# Shaping a minibinder against ribosomal RNA large subunit methyltransferase H

The starting design is an 80-residue minibinder that sets three helices against ribosomal RNA large subunit methyltransferase H from Coriobacteriia.

Target: MKFTVVAVGKLKERFWVDACAEYLKRLQPYAKTQVREIADIDPRKAGGVDGARDKEGTAICAEIEKLGADTHVVLLAIDGKERSSEGLSKRLDNLMLQGKSNFAFVIGGSDGVSDEVRKRANELLSFGPITLPHNLARVVLLEQLYRSQKISHGEPYHK

Starting design: SEITKEEVEKLFSALLRAMFIEGFDAIKADKKLHIAFFKAVSTGDQEDYRELFKQAYKFILANGVPISEEVDNIFKKAQQ

The two are predicted to dock like this:
Amino acid sequence: MKFTVVAVGKLKERFWVDACAEYLKRLQPYAKTQVREIADIDPRKAGGVDGARDKEGTAICAEIEKLGADTHVVLLAIDGKERSSEGLSKRLDNLMLQGKSNFAFVIGGSDGVSDEVRKRANELLSFGPITLPHNLARVVLLEQLYRSQKISHGEPYHK
Amino acid sequence: SEITKEEVEKLFSALLRAMFIEGFDAIKADKKLHIAFFKAVSTGDQEDYRELFKQAYKFILANGVPISEEVDNIFKKAQQ
Repeated sequence: MKFTVVAVGKLKERFWVDACAEYLKRLQPYAKTQVREIADIDPRKAGGVDGARDKEGTAICAEIEKLGADTHVVLLAIDGKERSSEGLSKRLDNLMLQGKSNFAFVIGGSDGVSDEVRKRANELLSFGPITLPHNLARVVLLEQLYRSQKISHGEPYHK
Repeated sequence: SEITKEEVEKLFSALLRAMFIEGFDAIKADKKLHIAFFKAVSTGDQEDYRELFKQAYKFILANGVPISEEVDNIFKKAQQ
């Protein structure tokens, strides 16, 4: 099973970097997990916010294309299906039973994603009614993926 | 009087460790903590850091999350 996180922008603080690195390490027994960072585009250099979003979207879709046509693409969006870690675990298990083994999780820039990215997404996932800043969103996504795999394997979680 | 950059980093690290132990679902269920987390990350303002670390400390204590004496002292300082 393979998870690819396609995320716009860099992690801006050491504590974001360290948290993400720990989850990537913890995920190793369950899934080959990688992060593909997309350059965030300065709206002033792209003809405004819409231009920046479109350029980011083209780059996101290009990364997804490299993963193969059968990749199941999950877009993080506030209008997506809100799931607990148990709900995410059940969803991923069901998709695997349907023969899906490659998953891409997309975190857009501060202005969201282009229509091209939304059309490519197989489903939309929400972590709640409040939009997370994208560095926090990456940490939360990796935590939820890790916890979903602990649940899927019936393994105790540290407390 | 101000929370230094080093202190912010140590308290964020402690909060992220608490999230590792308890899970994001637990943070989301704590409405004040969840809102304060978003706001402090978005603004970086001293008042927002103080509110976040107040709520984070309550969460850590309520859930029995272990923290070092150094981190505990910084949490207490941030509430003064």

Binder helix 1 runs from the target's Phe15 and Trp16 to its Tyr146 and Arg147. Helix 2 meets target Val140 and a polar stretch from Glu82 to Ser85, while helix 3 lies along the target loop from Ile130 to Pro133. All structures and binding changes here come from computation, and none has been checked by measurement.

## The faces of helices 1 and 2

Problem: What does Phe24→His in helix 2 do to the starting design?

Solution: It is predicted to destabilize the complex greatly, so the start remains the current lead. Binder Phe24 rests against target Val140, and its backbone hydrogen-bonds to target Glu143. The histidine design cannot be placed reliably, but a smaller, more polar ring probably suits this hydrophobic spot poorly.

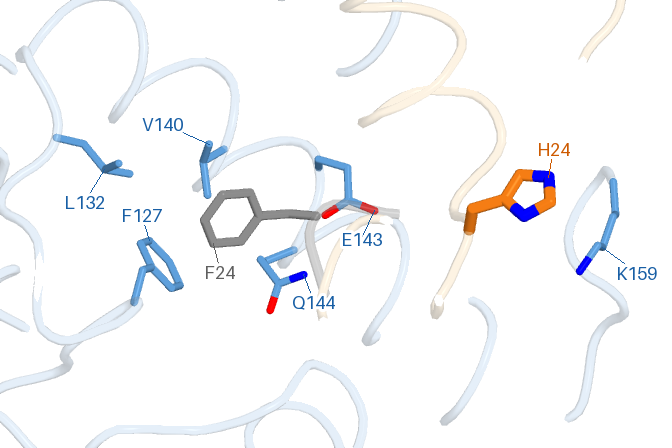
Phe24→His laid onto the earlier pose, with the old side chain gray, the new one orange, and target residues including Phe127, Val140 and Glu143 blue. These views use one predicted model apiece and draw its polar contacts as dashes; a bond that most other predictions lack is treated as absent in the text.

Problem: How does Phe12→Met in helix 1 fare?

Solution: This mutation is predicted to stabilize the complex and is carried forward. Phenylalanine contacts only target Phe15, whereas methionine also reaches target Trp16. Its flexible, nonpolar chain may fit the two aromatic neighbours better than a rigid ring does.

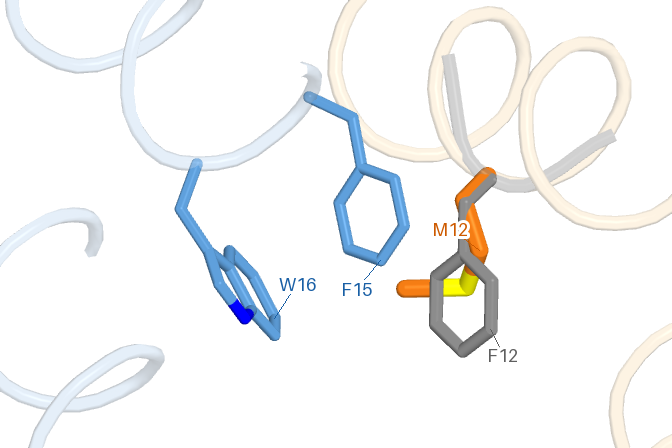
Phe12→Met with target Phe15 and Trp16.

Problem: What follows from Met12→Ile/Lys28→Met, in helices 1 and 2?

Solution: A large destabilization is predicted, and neither mutation is kept. Isoleucine loses the hold on target Phe15 and Trp16, and uncharged Met28 gives up the salt bridge to target Glu82. Binder Phe38 also leaves target Pro133. Isoleucine's branched shape may fit poorly, though the two mutations cannot be judged separately.

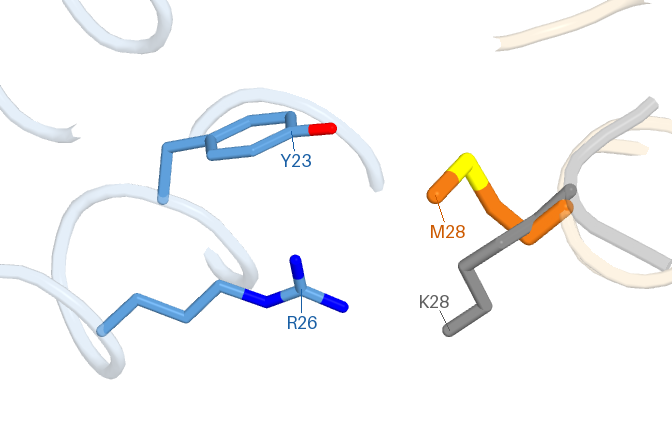
Lys28→Met, with the old binder laid onto the new pose and target Tyr23 and Arg26 drawn.

## Helix 3 and the flanking sites on helix 1

Problem: What happens with Phe20→Leu/His34→Phe, in helices 1 and 3?

Solution: The pair is predicted to stabilize the complex, making this design the current lead. Leu20 still packs against target Tyr23, Arg26 and Tyr146, though no longer His158, and its backbone now hydrogen-bonds to target Tyr23 as well as Arg147. Phe34 settles against target Ile130 and Leu132, which histidine only grazes. A nonpolar ring plausibly suits those aliphatic residues, but either mutation could supply the gain.

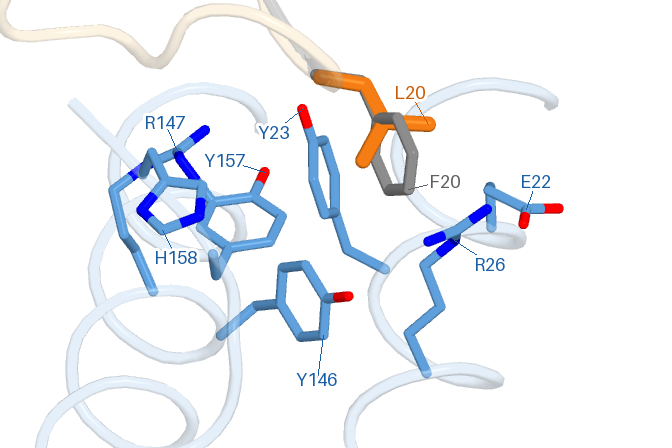
Phe20→Leu among target residues including Tyr23, Arg26, Tyr146 and Arg147.

Problem: How does the complex respond to Glu9→Asp/Phe38→Val, in the same helices?

Solution: These shorter side chains are predicted to stabilize it, and both join the current lead. Asp9, like glutamate, sits near the like-charged target Glu13, which now forms a salt bridge with binder Lys5. Val38 keeps contact with target Ile130 but gives up Thr131 and Pro133. The new salt bridge may help, yet the contacts do not clearly explain the improvement.

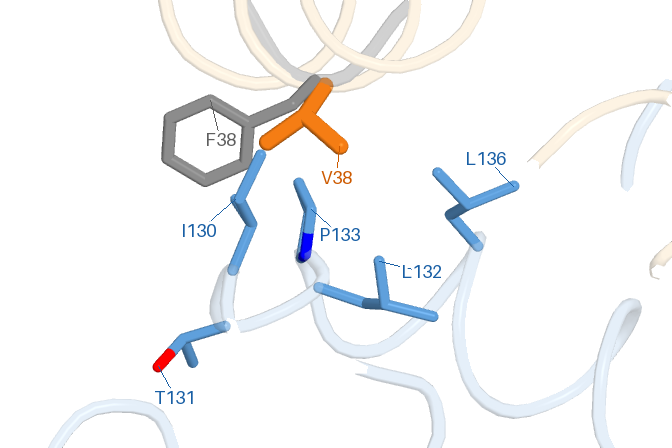
Phe38→Val with target Ile130, Thr131, Leu132, Pro133 and Leu136.

Problem: What is the effect of Ser42→Glu in helix 3?

Solution: Predicted stability is about the same, so serine stays. Serine brushes target Pro133, and glutamate adds only a glancing contact with target Thr131, while binder Val38 gains packing against that proline. The added charge appears to find no partner.

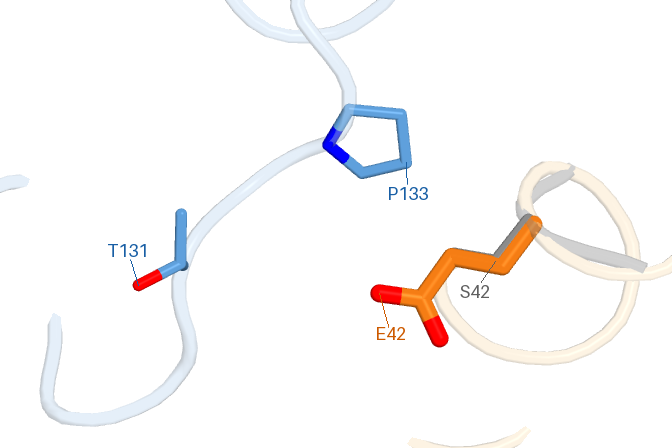
Ser42→Glu with target Thr131 and Pro133.

## Helix 2 and the early turns of helix 1

Problem: Where does Lys5→His/Asp25→Glu leave the design?

Solution: It is predicted to be about as stable as the current lead, which stands. In helix 1, His5 replaces the salt bridge to target Glu13 with a hydrogen bond. In helix 2, Glu25 still lies against target Ser84 and Ser85 and bonds to the latter's backbone, but loses the bond to its side chain. Binder Lys28 gains a hydrogen bond to the backbone of target Phe127, so these polar exchanges may balance.

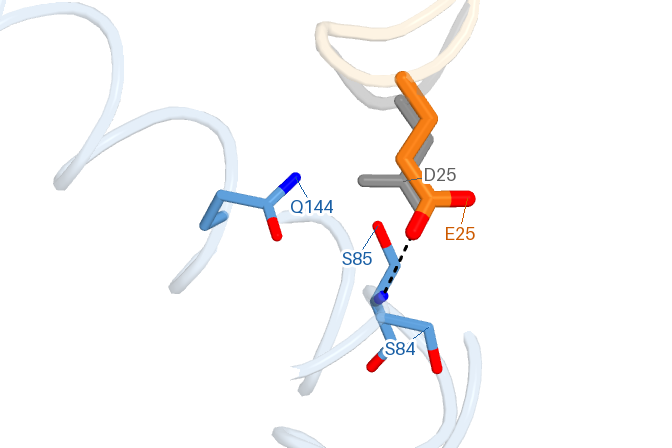
Asp25→Glu with target Ser84, Ser85 and Gln144.

Problem: What comes of Asp9→Glu/Lys28→Tyr?

Solution: Little change in stability is predicted, and neither is adopted. Tyr28 trades the salt bridge with target Glu82 for a hydrogen bond and leans on target Gly128. Glu9 reaches target Phe15 while staying near Glu13. The added packing may offset two losses: binder Lys5 parts from target Glu13, and binder Val38 from target Ile130.

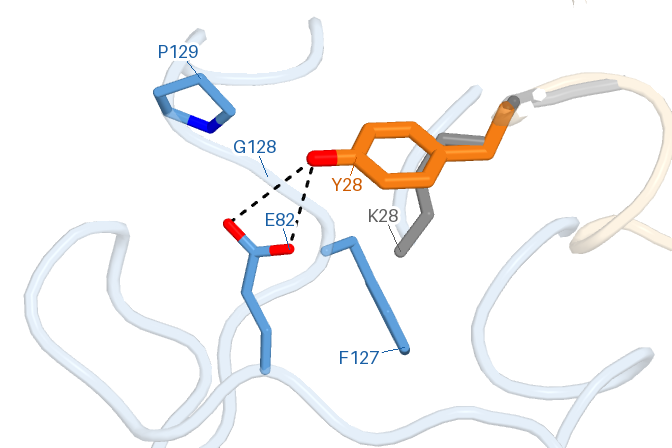
Lys28→Tyr with target Glu82, Phe127, Gly128 and Pro129.

Problem: How do the adjacent mutations Phe24→His/Asp25→Tyr fare?

Solution: They are predicted to destabilize the complex severely and are dropped. In the current lead, Phe24 nestles against target Phe127, Val140 and Gln144, whereas His24 merely skims target Arg147. Tyr25 meets target Gln144 but abandons Ser84 and Ser85. The binder shifts, and helix 1 loses contacts with target Trp16, Tyr23 and Val140. Given its effect alone, histidine is the likely main cause.

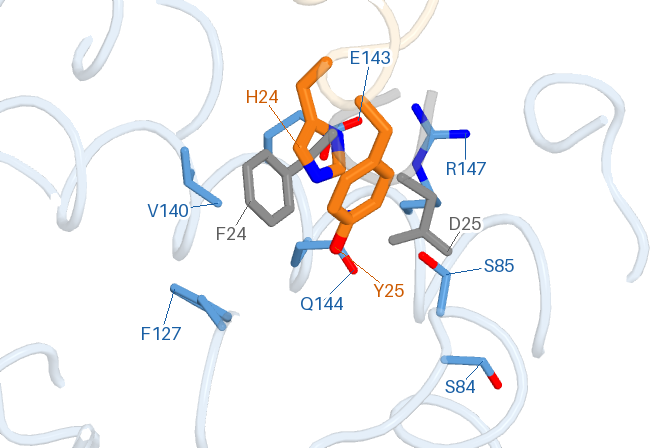
Phe24→His/Asp25→Tyr with target residues including Ser85, Phe127, Val140, Gln144 and Arg147.

Problem: What does Lys5→Arg/Leu16→Arg do in helix 1?

Solution: The prediction is a strongly destabilized complex, so the current lead is retained. Arg5 preserves the salt bridge to target Glu13. Arg16 keeps leucine's contacts with target Phe15 and Ala19 and pairs with Asp18, but loses Trp16. Binder Met12 also leaves that tryptophan, and binder Met19 leaves target Val140. Placing a charge in this hydrophobic patch probably costs more than the new salt bridge returns, although Arg16 is not tested alone.

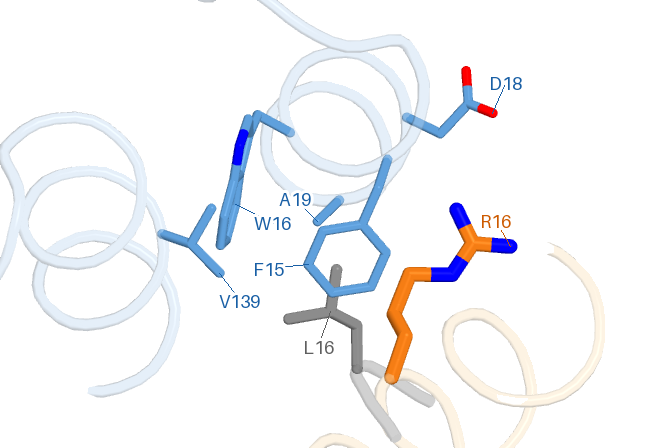
Leu16→Arg with target Phe15, Trp16, Asp18, Ala19 and Val139.

Problem: How does Phe24→Tyr/Asp25→Glu compare with the current lead?

Solution: It is predicted to leave stability roughly unchanged and is not carried forward. Tyr24 retains phenylalanine's contacts and adds a hydrogen bond to the backbone of target Phe127. Glu25 again bonds to the backbone of target Ser85 while losing the bond to its side chain.

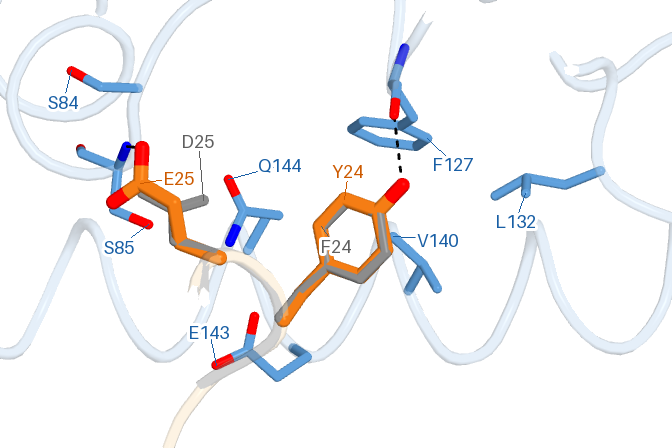
Phe24→Tyr/Asp25→Glu with target residues including Ser84, Ser85, Phe127 and Val140.

Problem: What does Phe24→Tyr do alone?

Solution: It is predicted neither to stabilize nor to destabilize the complex appreciably, so phenylalanine stays. The ring still fits against target Phe127, Val140 and Gln144, and the extra bond to the Phe127 backbone brings no evident benefit. Set beside histidine, this suggests that packing by a six-membered ring is what matters.

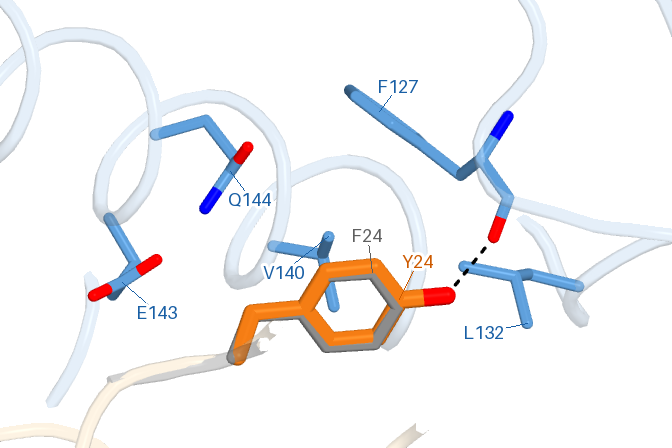
Phe24→Tyr with target Phe127, Leu132, Val140, Glu143 and Gln144.

## The rim of the interface

Problem: What results from Ile21→Tyr/Ser42→Phe, in helices 1 and 3?

Solution: Computed stability hardly moves, and neither ring is kept. Tyr21, like isoleucine, only skirts target Arg147 and the target's C-terminal tail. Phe42 packs against target Leu132 and Pro133, going beyond serine's light touch, and binder Asp9 gains contact with target Phe15. The contacts do not explain why this extra packing brings no gain.

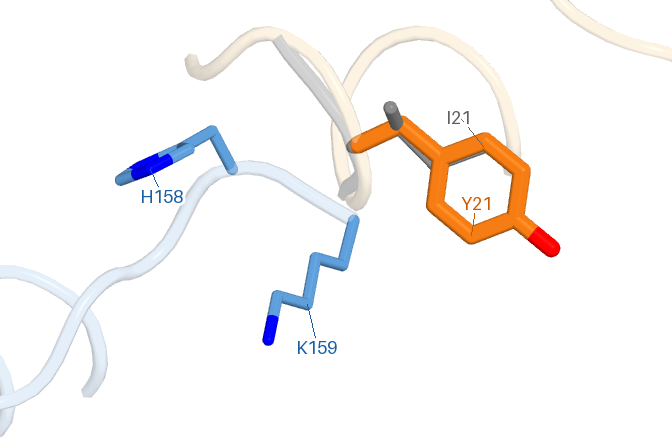
Ile21→Tyr with target His158 and Lys159.

Problem: What happens when Asp9→Arg/Ser42→Lys adds positive charge?

Solution: The predicted effect is about neutral, leaving the current lead in place. Arg9 removes the like-charge pairing with target Glu13 and lies against target Phe15, while Lys42 makes fuller contact with target Pro133. Binder Lys5 loses its salt bridge, however, perhaps cancelling any benefit.

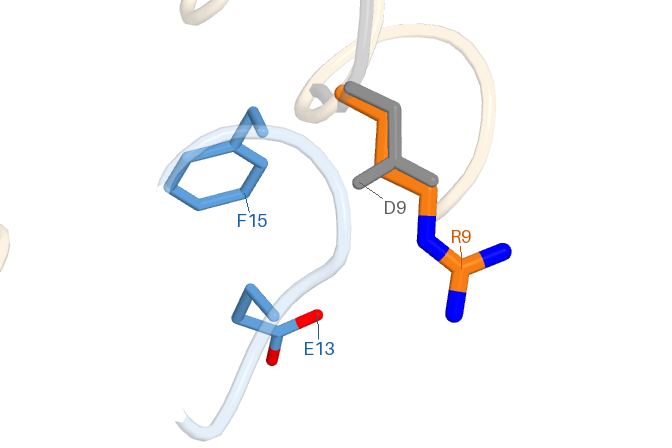
Asp9→Arg with target Glu13 and Phe15.

Problem: How does Glu6→Asp/Val8→Ile in helix 1 turn out?

Solution: The complex is expected to be about equally stable, and the pair is set aside. Neither position holds a lasting contact with the target before or after, which probably explains the tolerance. Binder Asp25 loses its packing against target Ser84 at no apparent cost.

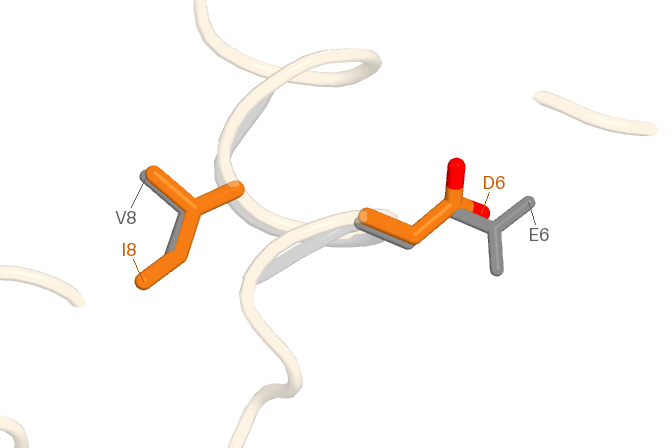
Glu6→Asp/Val8→Ile, with no target residue near enough to be drawn.

Problem: What is the effect of Ile21→Val/Lys28→Arg?

Solution: No clear shift in stability is predicted, so the current lead holds. Val21 keeps only a faint contact with target Arg147. Arg28 preserves the salt bridge to target Glu82 and adds hydrogen bonds to the backbones of target Arg83 and Phe127. Such bonds may do little more than replace bonds to water.

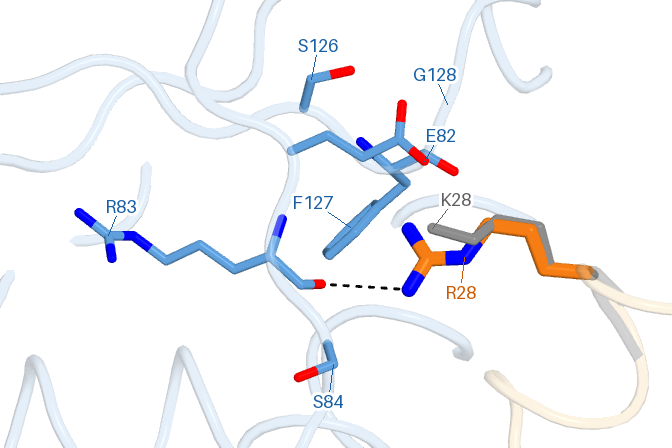
Lys28→Arg with target residues including Glu82, Arg83 and Phe127.

## The whole interface

The best design overall carries Glu9→Asp/Phe12→Met/Phe20→Leu/His34→Phe/Phe38→Val. It is predicted to form a far more stable complex than the start, with a confidently modelled interface.

Final design: SEITKEEVDKLMSALLRAMLIEGFDAIKADKKLFIAFVKAVSTGDQEDYRELFKQAYKFILANGVPISEEVDNIFKKAQQ

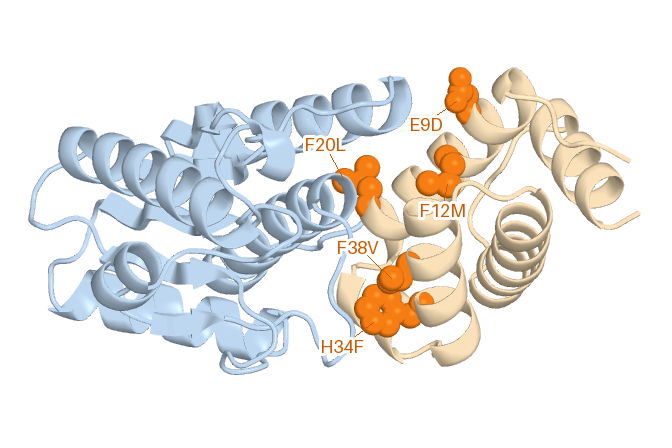
The final complex, with the target pale blue, the binder pale orange and side chains that differ from the start as orange spheres.

The predictions favor a binder built around well-fitted hydrophobic side chains. On helix 1, Met12 and Leu16 cover target Phe15 and Trp16, Met19 meets target Val140, and Leu20 sits against target Tyr23 and Tyr146. Helix 2 does best with phenylalanine or tyrosine at position 24. On helix 3, Phe34 and Val38, each introduced alongside another mutation, cover target Ile130, while Phe37 meets target Leu136 and Val41 meets target Trp16 and Pro133.

Around this core, the predictions accept either acidic residue at binder position 25, facing target Ser85, and a salt-bridging or hydrogen-bonding side chain at 28, facing target Glu82. Extra bulk or charge at binder positions 9, 21 and 42 brings no predicted gain in the combinations tried. The predictions argue most clearly against histidine at 24 and, from paired mutations, against designs that loosen the packing on target Trp16, such as those with isoleucine at 12 or arginine at 16.